Q: The target is a DJ-1/PfpI family protein from Streptomyces: MNRPVPTHRIALLAFPGIRAFDVSVITEVWGVDRTDRGVPAFELRRVAAGPAPVPMRGGLALTPDRTLAWLPRAGLVLVPGLDEHTAPAPEPVLAALRRAHARGTAIAALCGGAFTLAQAGLLDGRR

The starting design is a 63-residue minibinder: GVKDLFPDDADPVEVPPPDAFMVKRLLFDGRMYYILLDPDNDPYIQDADTGKVYSFTAPKRRH

Predicted starting complex, target first:
């Protein structure tokens, strides 16, 4: 094929308090290689403010692949939902979301992740 | 639209509603979608407003 075939790069936005179930759903849909069944390949990366493991309920932790500096390379940003009593997302995460929105990056939130979008100011603008 | 949830080189393929479970809701571009998984864990996206379901099948050319 002579035309460019862009790799669809997807960021799973990771910060303390995200739901492990939502992480697993994102991984299942966009992180499992199904090219043998006709599903195109994705490049899914777990993107966090730093390299430290991201704690989740049940003694689970997510190991990040990339820091927020990678977020501009993503064509889609997926925001997991939060556990009920989780503190707001860290300001560096919110700032990165605002910059992604300003760049026109597609941002989608799993149920509950809309709260994080609201904290970043992205729902008021409806873009 | 919904195609932003799929690779840039693939058009979403609309399919009849599958025998699948809704596992999560997804908010994107002011619209609600359902993430569905069938018994083989094959994923689908359903537009909550129109009811249309899209499969992650092989890329196809569409007119």
């Amino acid at each position: 094929m002579n035309r460019p075939v862009p790799t669809h790069r997807i960021a799973l936005l990771a910060f303390p308090g995200i739901r492990a179930f939502d992480v697993s759903v994102i991984t299942e849909v966009w992180g499992v290689d199904r090219t043998d069944r006709g599903v195109p390949a994705f490049e899914l990366r777990r993107v966090a403010a730093g390299p430290a493991p991201v704690p989740m309920r049940g003694g689970l932790a997510l190991t990040p692949d990339r820091t927020l500096a990678w977020l501009p390379r993503a064509g889609l940003v997926l925001v997991p939902g939060l556990d009920e009593h989780t503190a707001p997302a860290p300001e560096p995460v919110l700032a990165a979301l605002r910059r992604a929105h300003a760049r026109g990056t597609a941002i989608a939130a799993l149920c509950g992740g809309a709260f994080t979008l609201a904290q970043a100011g992205l729902l008021d603008g409806r873009r | 639209g919904v195609k932003d949830l799929f690779p840039d080189d693939a058009d979403p393929v609309e399919v009849p509603p599958p025998d699948a479970f809704m596992v999560k809701r997804l908010l994107f571009d002011g619209r609600m979608y359902y993430i569905l998984l069938d018994p083989d864990n094959d994923p689908y996206i359903q537009d909550a407003d129109t009811g249309k379901v899209y499969s992650f099948t092989a890329p196809k050319r569409r007119h």

Where do they meet?

A: The binder's first strand pairs with the target backbone at Ala109 and Cys111. Its other strands and loops cover the target's helical residues Val25, Glu28, Val29 and Trp30, and a target loop running through Arg34 to Phe42. All structures and outcomes here are computed rather than measured, so real binding may differ.

Q: What happens to the binder with aspartate in place of Lys24, tyrosine in place of Leu26, tryptophan in place of Asp42 and leucine in place of Ala58?

A: The modelled interaction gets much weaker. Salt bridges from Lys24 to target Asp22 and from Asp42 to target Arg37 vanish, and Asp24 puts a negative charge beside that same Asp22. This probably outweighs the new packing of Trp42 on the target loop, though no mutation is isolated.

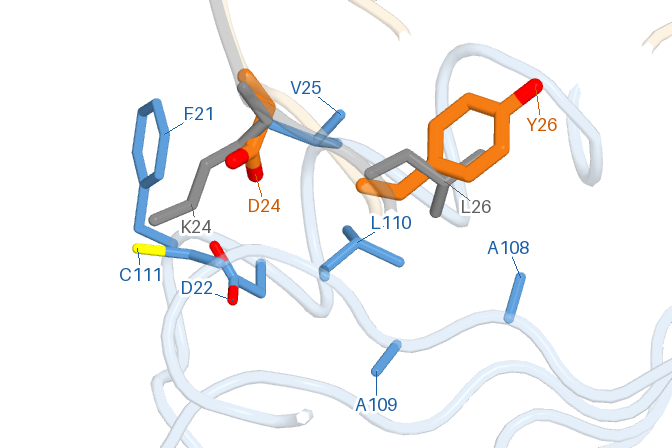
Aspartate in place of Lys24 and tyrosine in place of Leu26 near target Asp22 and Leu110, with old side chains gray, new ones orange and target residues blue. In every panel, a dashed line is a polar contact in that particular model; the text goes by what most predictions agree on, which may be fewer bonds.

Q: What about leucine in place of Pro43?

A: It is predicted to be strongly deleterious. This third-strand proline rests against target Val29 and Arg34, and with leucine the binder cannot be placed reliably. The compact ring or its backbone constraint may be needed.

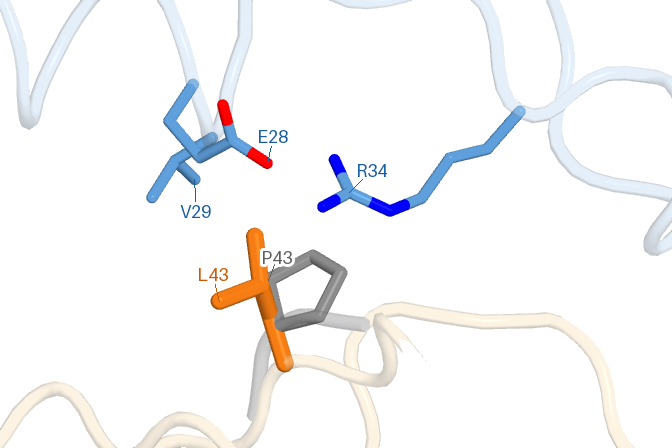
Leucine in place of Pro43, near target Glu28, Val29 and Arg34.

Q: And threonine in place of Asp4, serine in place of Asp8, glutamate in place of Leu26 and alanine in place of Asp29?

A: This round comes out far behind in the prediction, with no dependable binding arrangement. Leu26 normally lies against target Ala108 and Leu110, a nonpolar patch likely to disfavor a charge, but the other mutations may contribute.

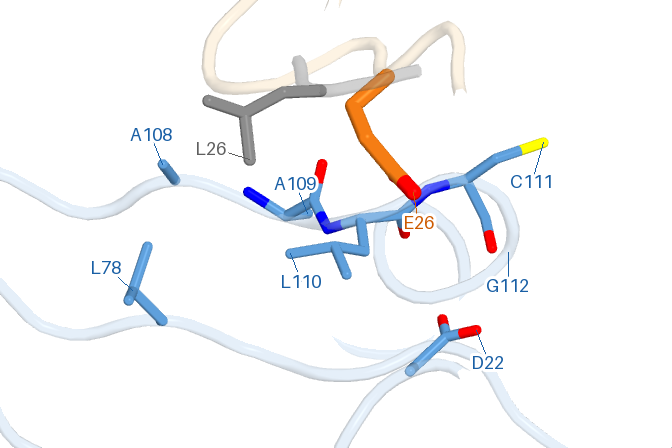
Glutamate in place of Leu26, overlaid on the earlier pose near target Ala108 and Leu110.

Q: How about isoleucine in place of Leu5, phenylalanine in place of Val23, glutamate in place of Asp42 and isoleucine in place of Pro43?

A: They are predicted to diminish binding greatly. The original residues touch target Trp30, Val25, Arg37 and Val29, respectively, while the new contacts are too uncertain to read. Losing Pro43 is a plausible cause, given the leucine result.

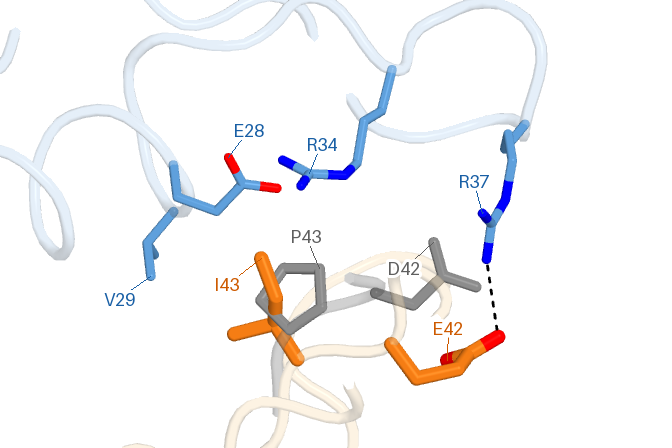
Isoleucine in place of Pro43 and glutamate in place of Asp42, near target Val29, Arg34 and Arg37.

Q: What does glutamate in place of Asp4 do?

A: It is predicted to be neutral. This loop aspartate only grazes target Leu76 and Ala106. Glutamate keeps the charge, and its backbone hydrogen bonds to target His8 without evident benefit. The starting design remains the parent sequence, on which mutations are made.

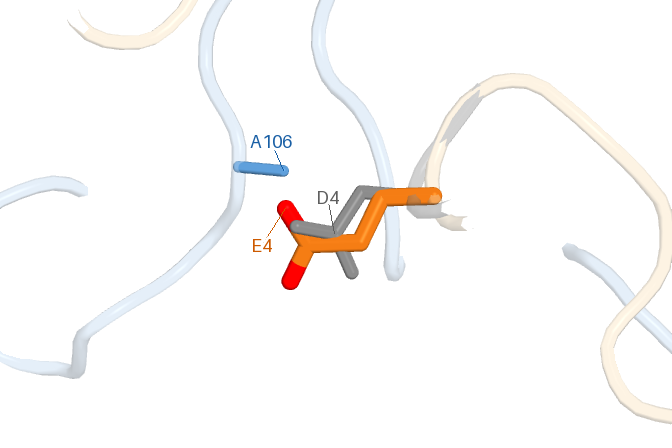
Glutamate in place of Asp4, near target Ala106.

Q: Suppose that mutation comes with methionine in place of Ile35, phenylalanine in place of Leu37 and arginine in place of Phe56?

A: That variant is predicted to bind more weakly. Phe56, in a binder loop, nestles against target Val29, Trp30 and Phe42. Arginine hydrogen bonds to the Val29 backbone but loses Trp30, and its charge may suit this hydrophobic patch poorly. The second-strand mutations both add contact with target Val29, and their share is unclear.

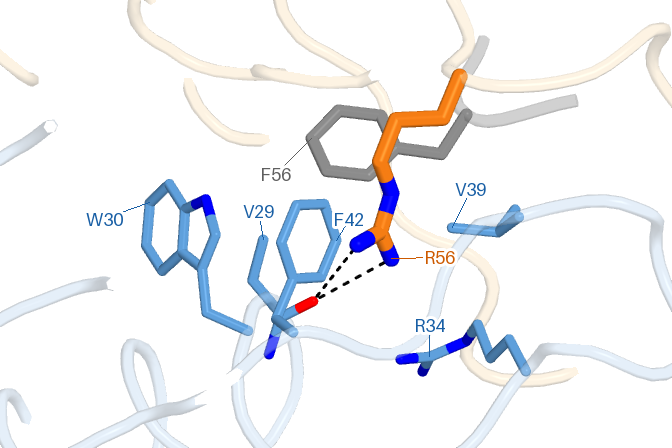
Arginine in place of Phe56, near target Val29, Trp30 and Phe42.

Q: What about phenylalanine in place of Leu5, glutamine in place of Ala10, alanine in place of Lys24 and proline in place of Arg25?

A: Together they are predicted to be beneficial, and all enter the parent sequence. In the binder's loop, Phe5 adds packing against target Trp30 and Gln10 settles against target Pro40. On its first strand, Pro25 keeps the backbone hydrogen bond to target Cys111 and now packs there too. The added packing may outweigh the salt bridge and nonpolar contacts given up by Ala24, which touches only target Leu110.

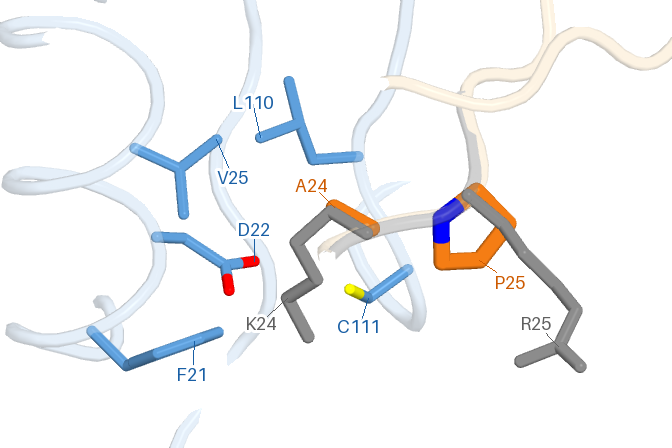
Alanine in place of Lys24 and proline in place of Arg25, near target Asp22, Leu110 and Cys111.

Q: And valine in place of Thr57?

A: The modelled interaction gets stronger, so valine is kept. This loop position already touches target Val39 and now also meets target Arg37. Exchanging a hydroxyl for a methyl probably suits Val39 and the arginine's hydrocarbon stem.

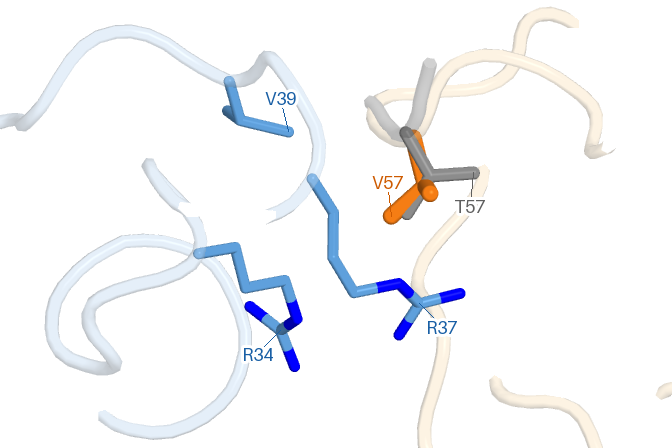
Valine in place of Thr57, near target Arg37 and Val39.

Q: What follows from lysine in place of Gln10 and alanine in place of Val57?

A: The pair comes out behind in the prediction. Lys10 still reaches target Pro40, whereas Ala57 hardly reaches target Arg37 and Val39. Lost valine packing is the likelier cause, although the added charge could matter.

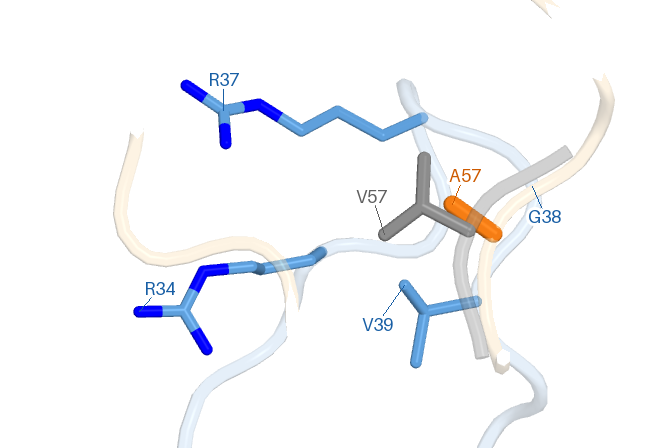
Alanine in place of Val57, near target Arg37, Gly38 and Val39.

Q: How does tyrosine in place of Phe5 fare?

A: It is predicted to diminish binding. The ring leaves target Trp30 and Ala108 for His8, Ile10 and Gly75, hydrogen bonding to the Gly75 backbone. Accommodating the hydroxyl seems to cost more useful hydrophobic packing.

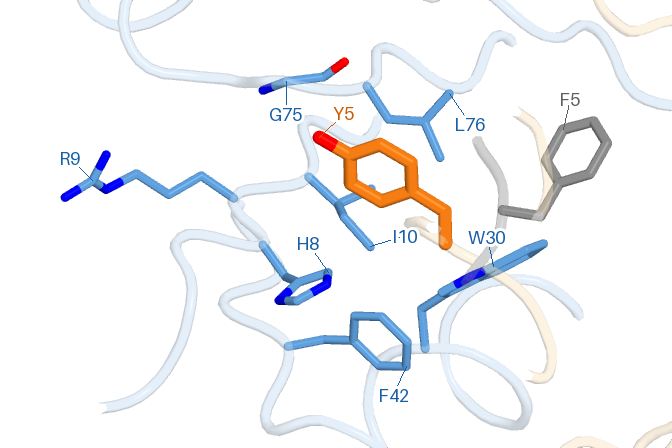
Tyrosine in place of Phe5, near target His8, Trp30 and Gly75.

Q: What about alanine in place of Pro7 and proline in place of Ala58?

A: These loop mutations are predicted to boost binding, and both join the parent sequence. Ala7 preserves the contacts with target Pro40 and Phe42. Pro58 lies against target Gly38, where alanine merely brushed Arg37. That contact or a stiffer loop could help, but the two mutations' effects cannot be separated.

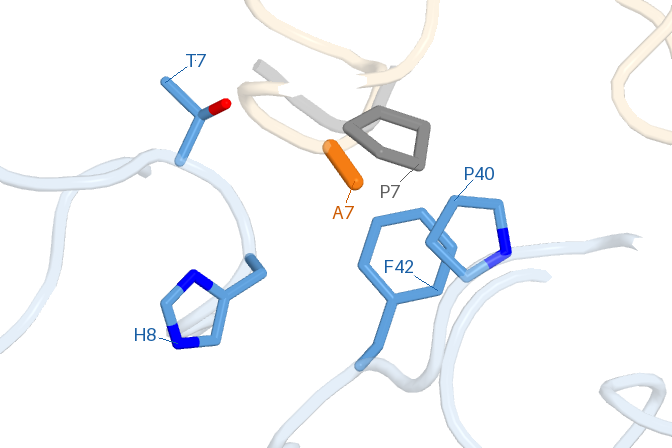
Alanine in place of Pro7, near target Pro40 and Phe42.

Q: And threonine in place of Pro25?

A: The design is predicted to bind far more weakly. Threonine retains the backbone pairing with target Cys111 and adds a hydrogen bond, but loses the ring's packing. Farther away, binder Ala7 slips off target Pro40 and Phe42, suggesting that proline helps set the whole binder's position.

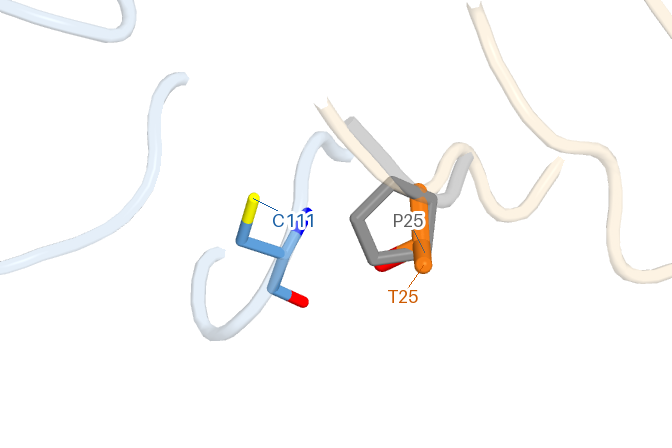
Threonine in place of Pro25, beside target Cys111.

Q: What happens with isoleucine in place of Pro43 and alanine in place of Pro58?

A: This round is predicted to be highly deleterious. Ile43 still touches target Val29 and Arg34, and Ala58 trades target Gly38 for packing and a backbone hydrogen bond at Arg37, so local contacts explain little. Binder Ala7 again loses its contacts, perhaps reflecting altered backbone geometry.

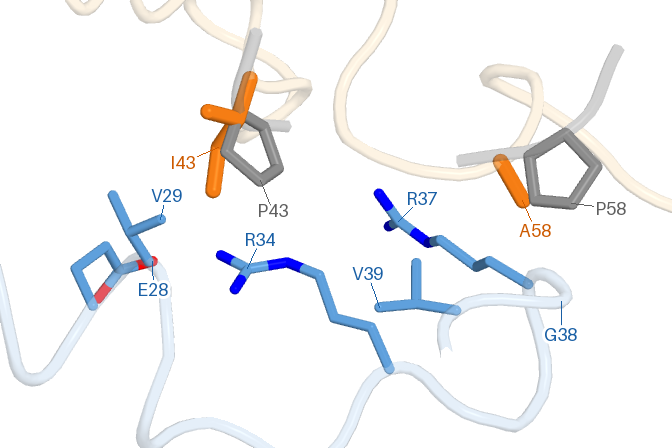
Isoleucine in place of Pro43 and alanine in place of Pro58, near target Val29, Arg34 and Arg37.

Q: How about glycine in place of Leu26?

A: The modelled interaction gets weaker. Leucine's packing against target Leu110 all but disappears, and glycine's flexibility may also loosen the pairing strand.

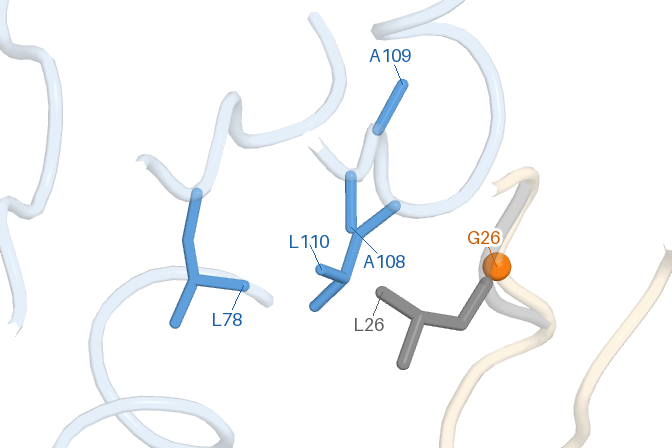
Glycine in place of Leu26, near target Ala109 and Leu110.

Q: And tryptophan in place of Phe5, valine in place of Ala7, tyrosine in place of Leu26 and serine in place of Leu37?

A: They come out far behind in the prediction, leaving the binder's placement uncertain. Larger rings might crowd target Trp30 and Leu110, and serine might lose leucine's contact with target Glu28, but these are guesses.

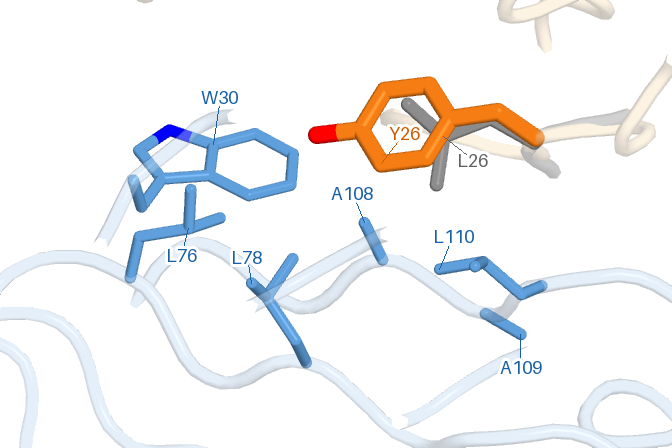
Tyrosine in place of Leu26, near target Trp30, Ala108 and Leu110.

Q: What about isoleucine in place of Phe5, methionine in place of Ala7, tyrosine in place of Phe28 and threonine in place of Ile35?

A: The combination is predicted to be deleterious. Ile5 loses target Trp30, Met7 only skims target Phe42, Tyr28 loses target Ile107, and Thr35 gives up close packing on target Val25, Trp30 and Leu110. The cost probably reflects thinner hydrophobic contact across several positions.

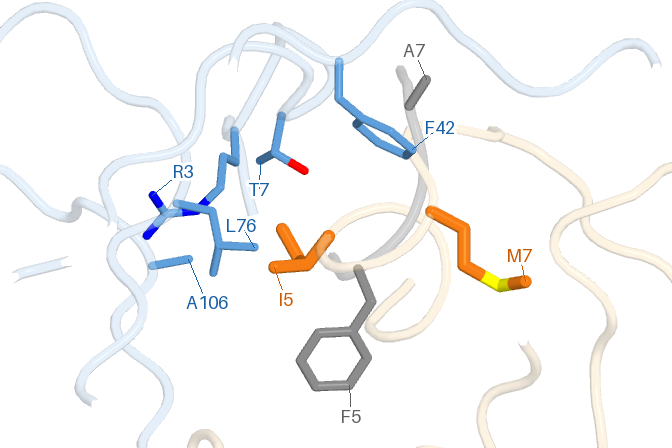
Methionine in place of Ala7 and isoleucine in place of Phe5 near target Phe42 and Leu76, with the old binder overlaid on the new pose.

Q: Which design leads overall?

A: The parent sequence carrying Phe5, Ala7, Gln10, Ala24, Pro25, Val57 and Pro58 comes out far ahead of the start in the prediction, with a confidently modelled interface: GVKDFFADDQDPVEVPPPDAFMVAPLLFDGRMYYILLDPDNDPYIQDADTGKVYSFVPPKRRH

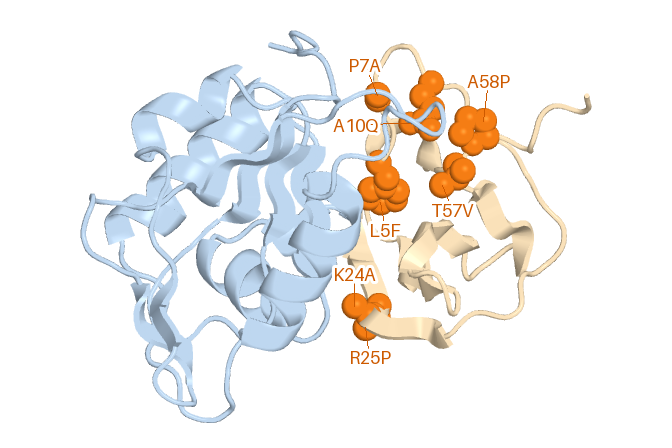
The final complex, with the target pale blue, the binder pale orange and side chains that differ from the start as orange spheres.

Q: What does this target want from a binder?

A: The predictions favor a strand paired with target Ala109 and Cys111, surrounded by well-fitted nonpolar side chains. Single mutations give the clearest support to the binder's prolines at 25 and 43, leucine at 26 against target Leu110, phenylalanine at 5 against target Trp30, and valine at 57 against target Arg37 and Val39. Combined mutations suggest, less firmly, keeping the binder's hydrophobic Phe28, Ile35 and Phe56, its Pro58, and its acidic Asp42 opposite target Arg37.

They disfavor replacing those prolines, stripping side chains from packed positions and, more tentatively, putting charge on nonpolar patches or an acid beside target Asp22. At binder positions 5 and 25, an extra hydrogen bond does not make up for lost packing in the predictions.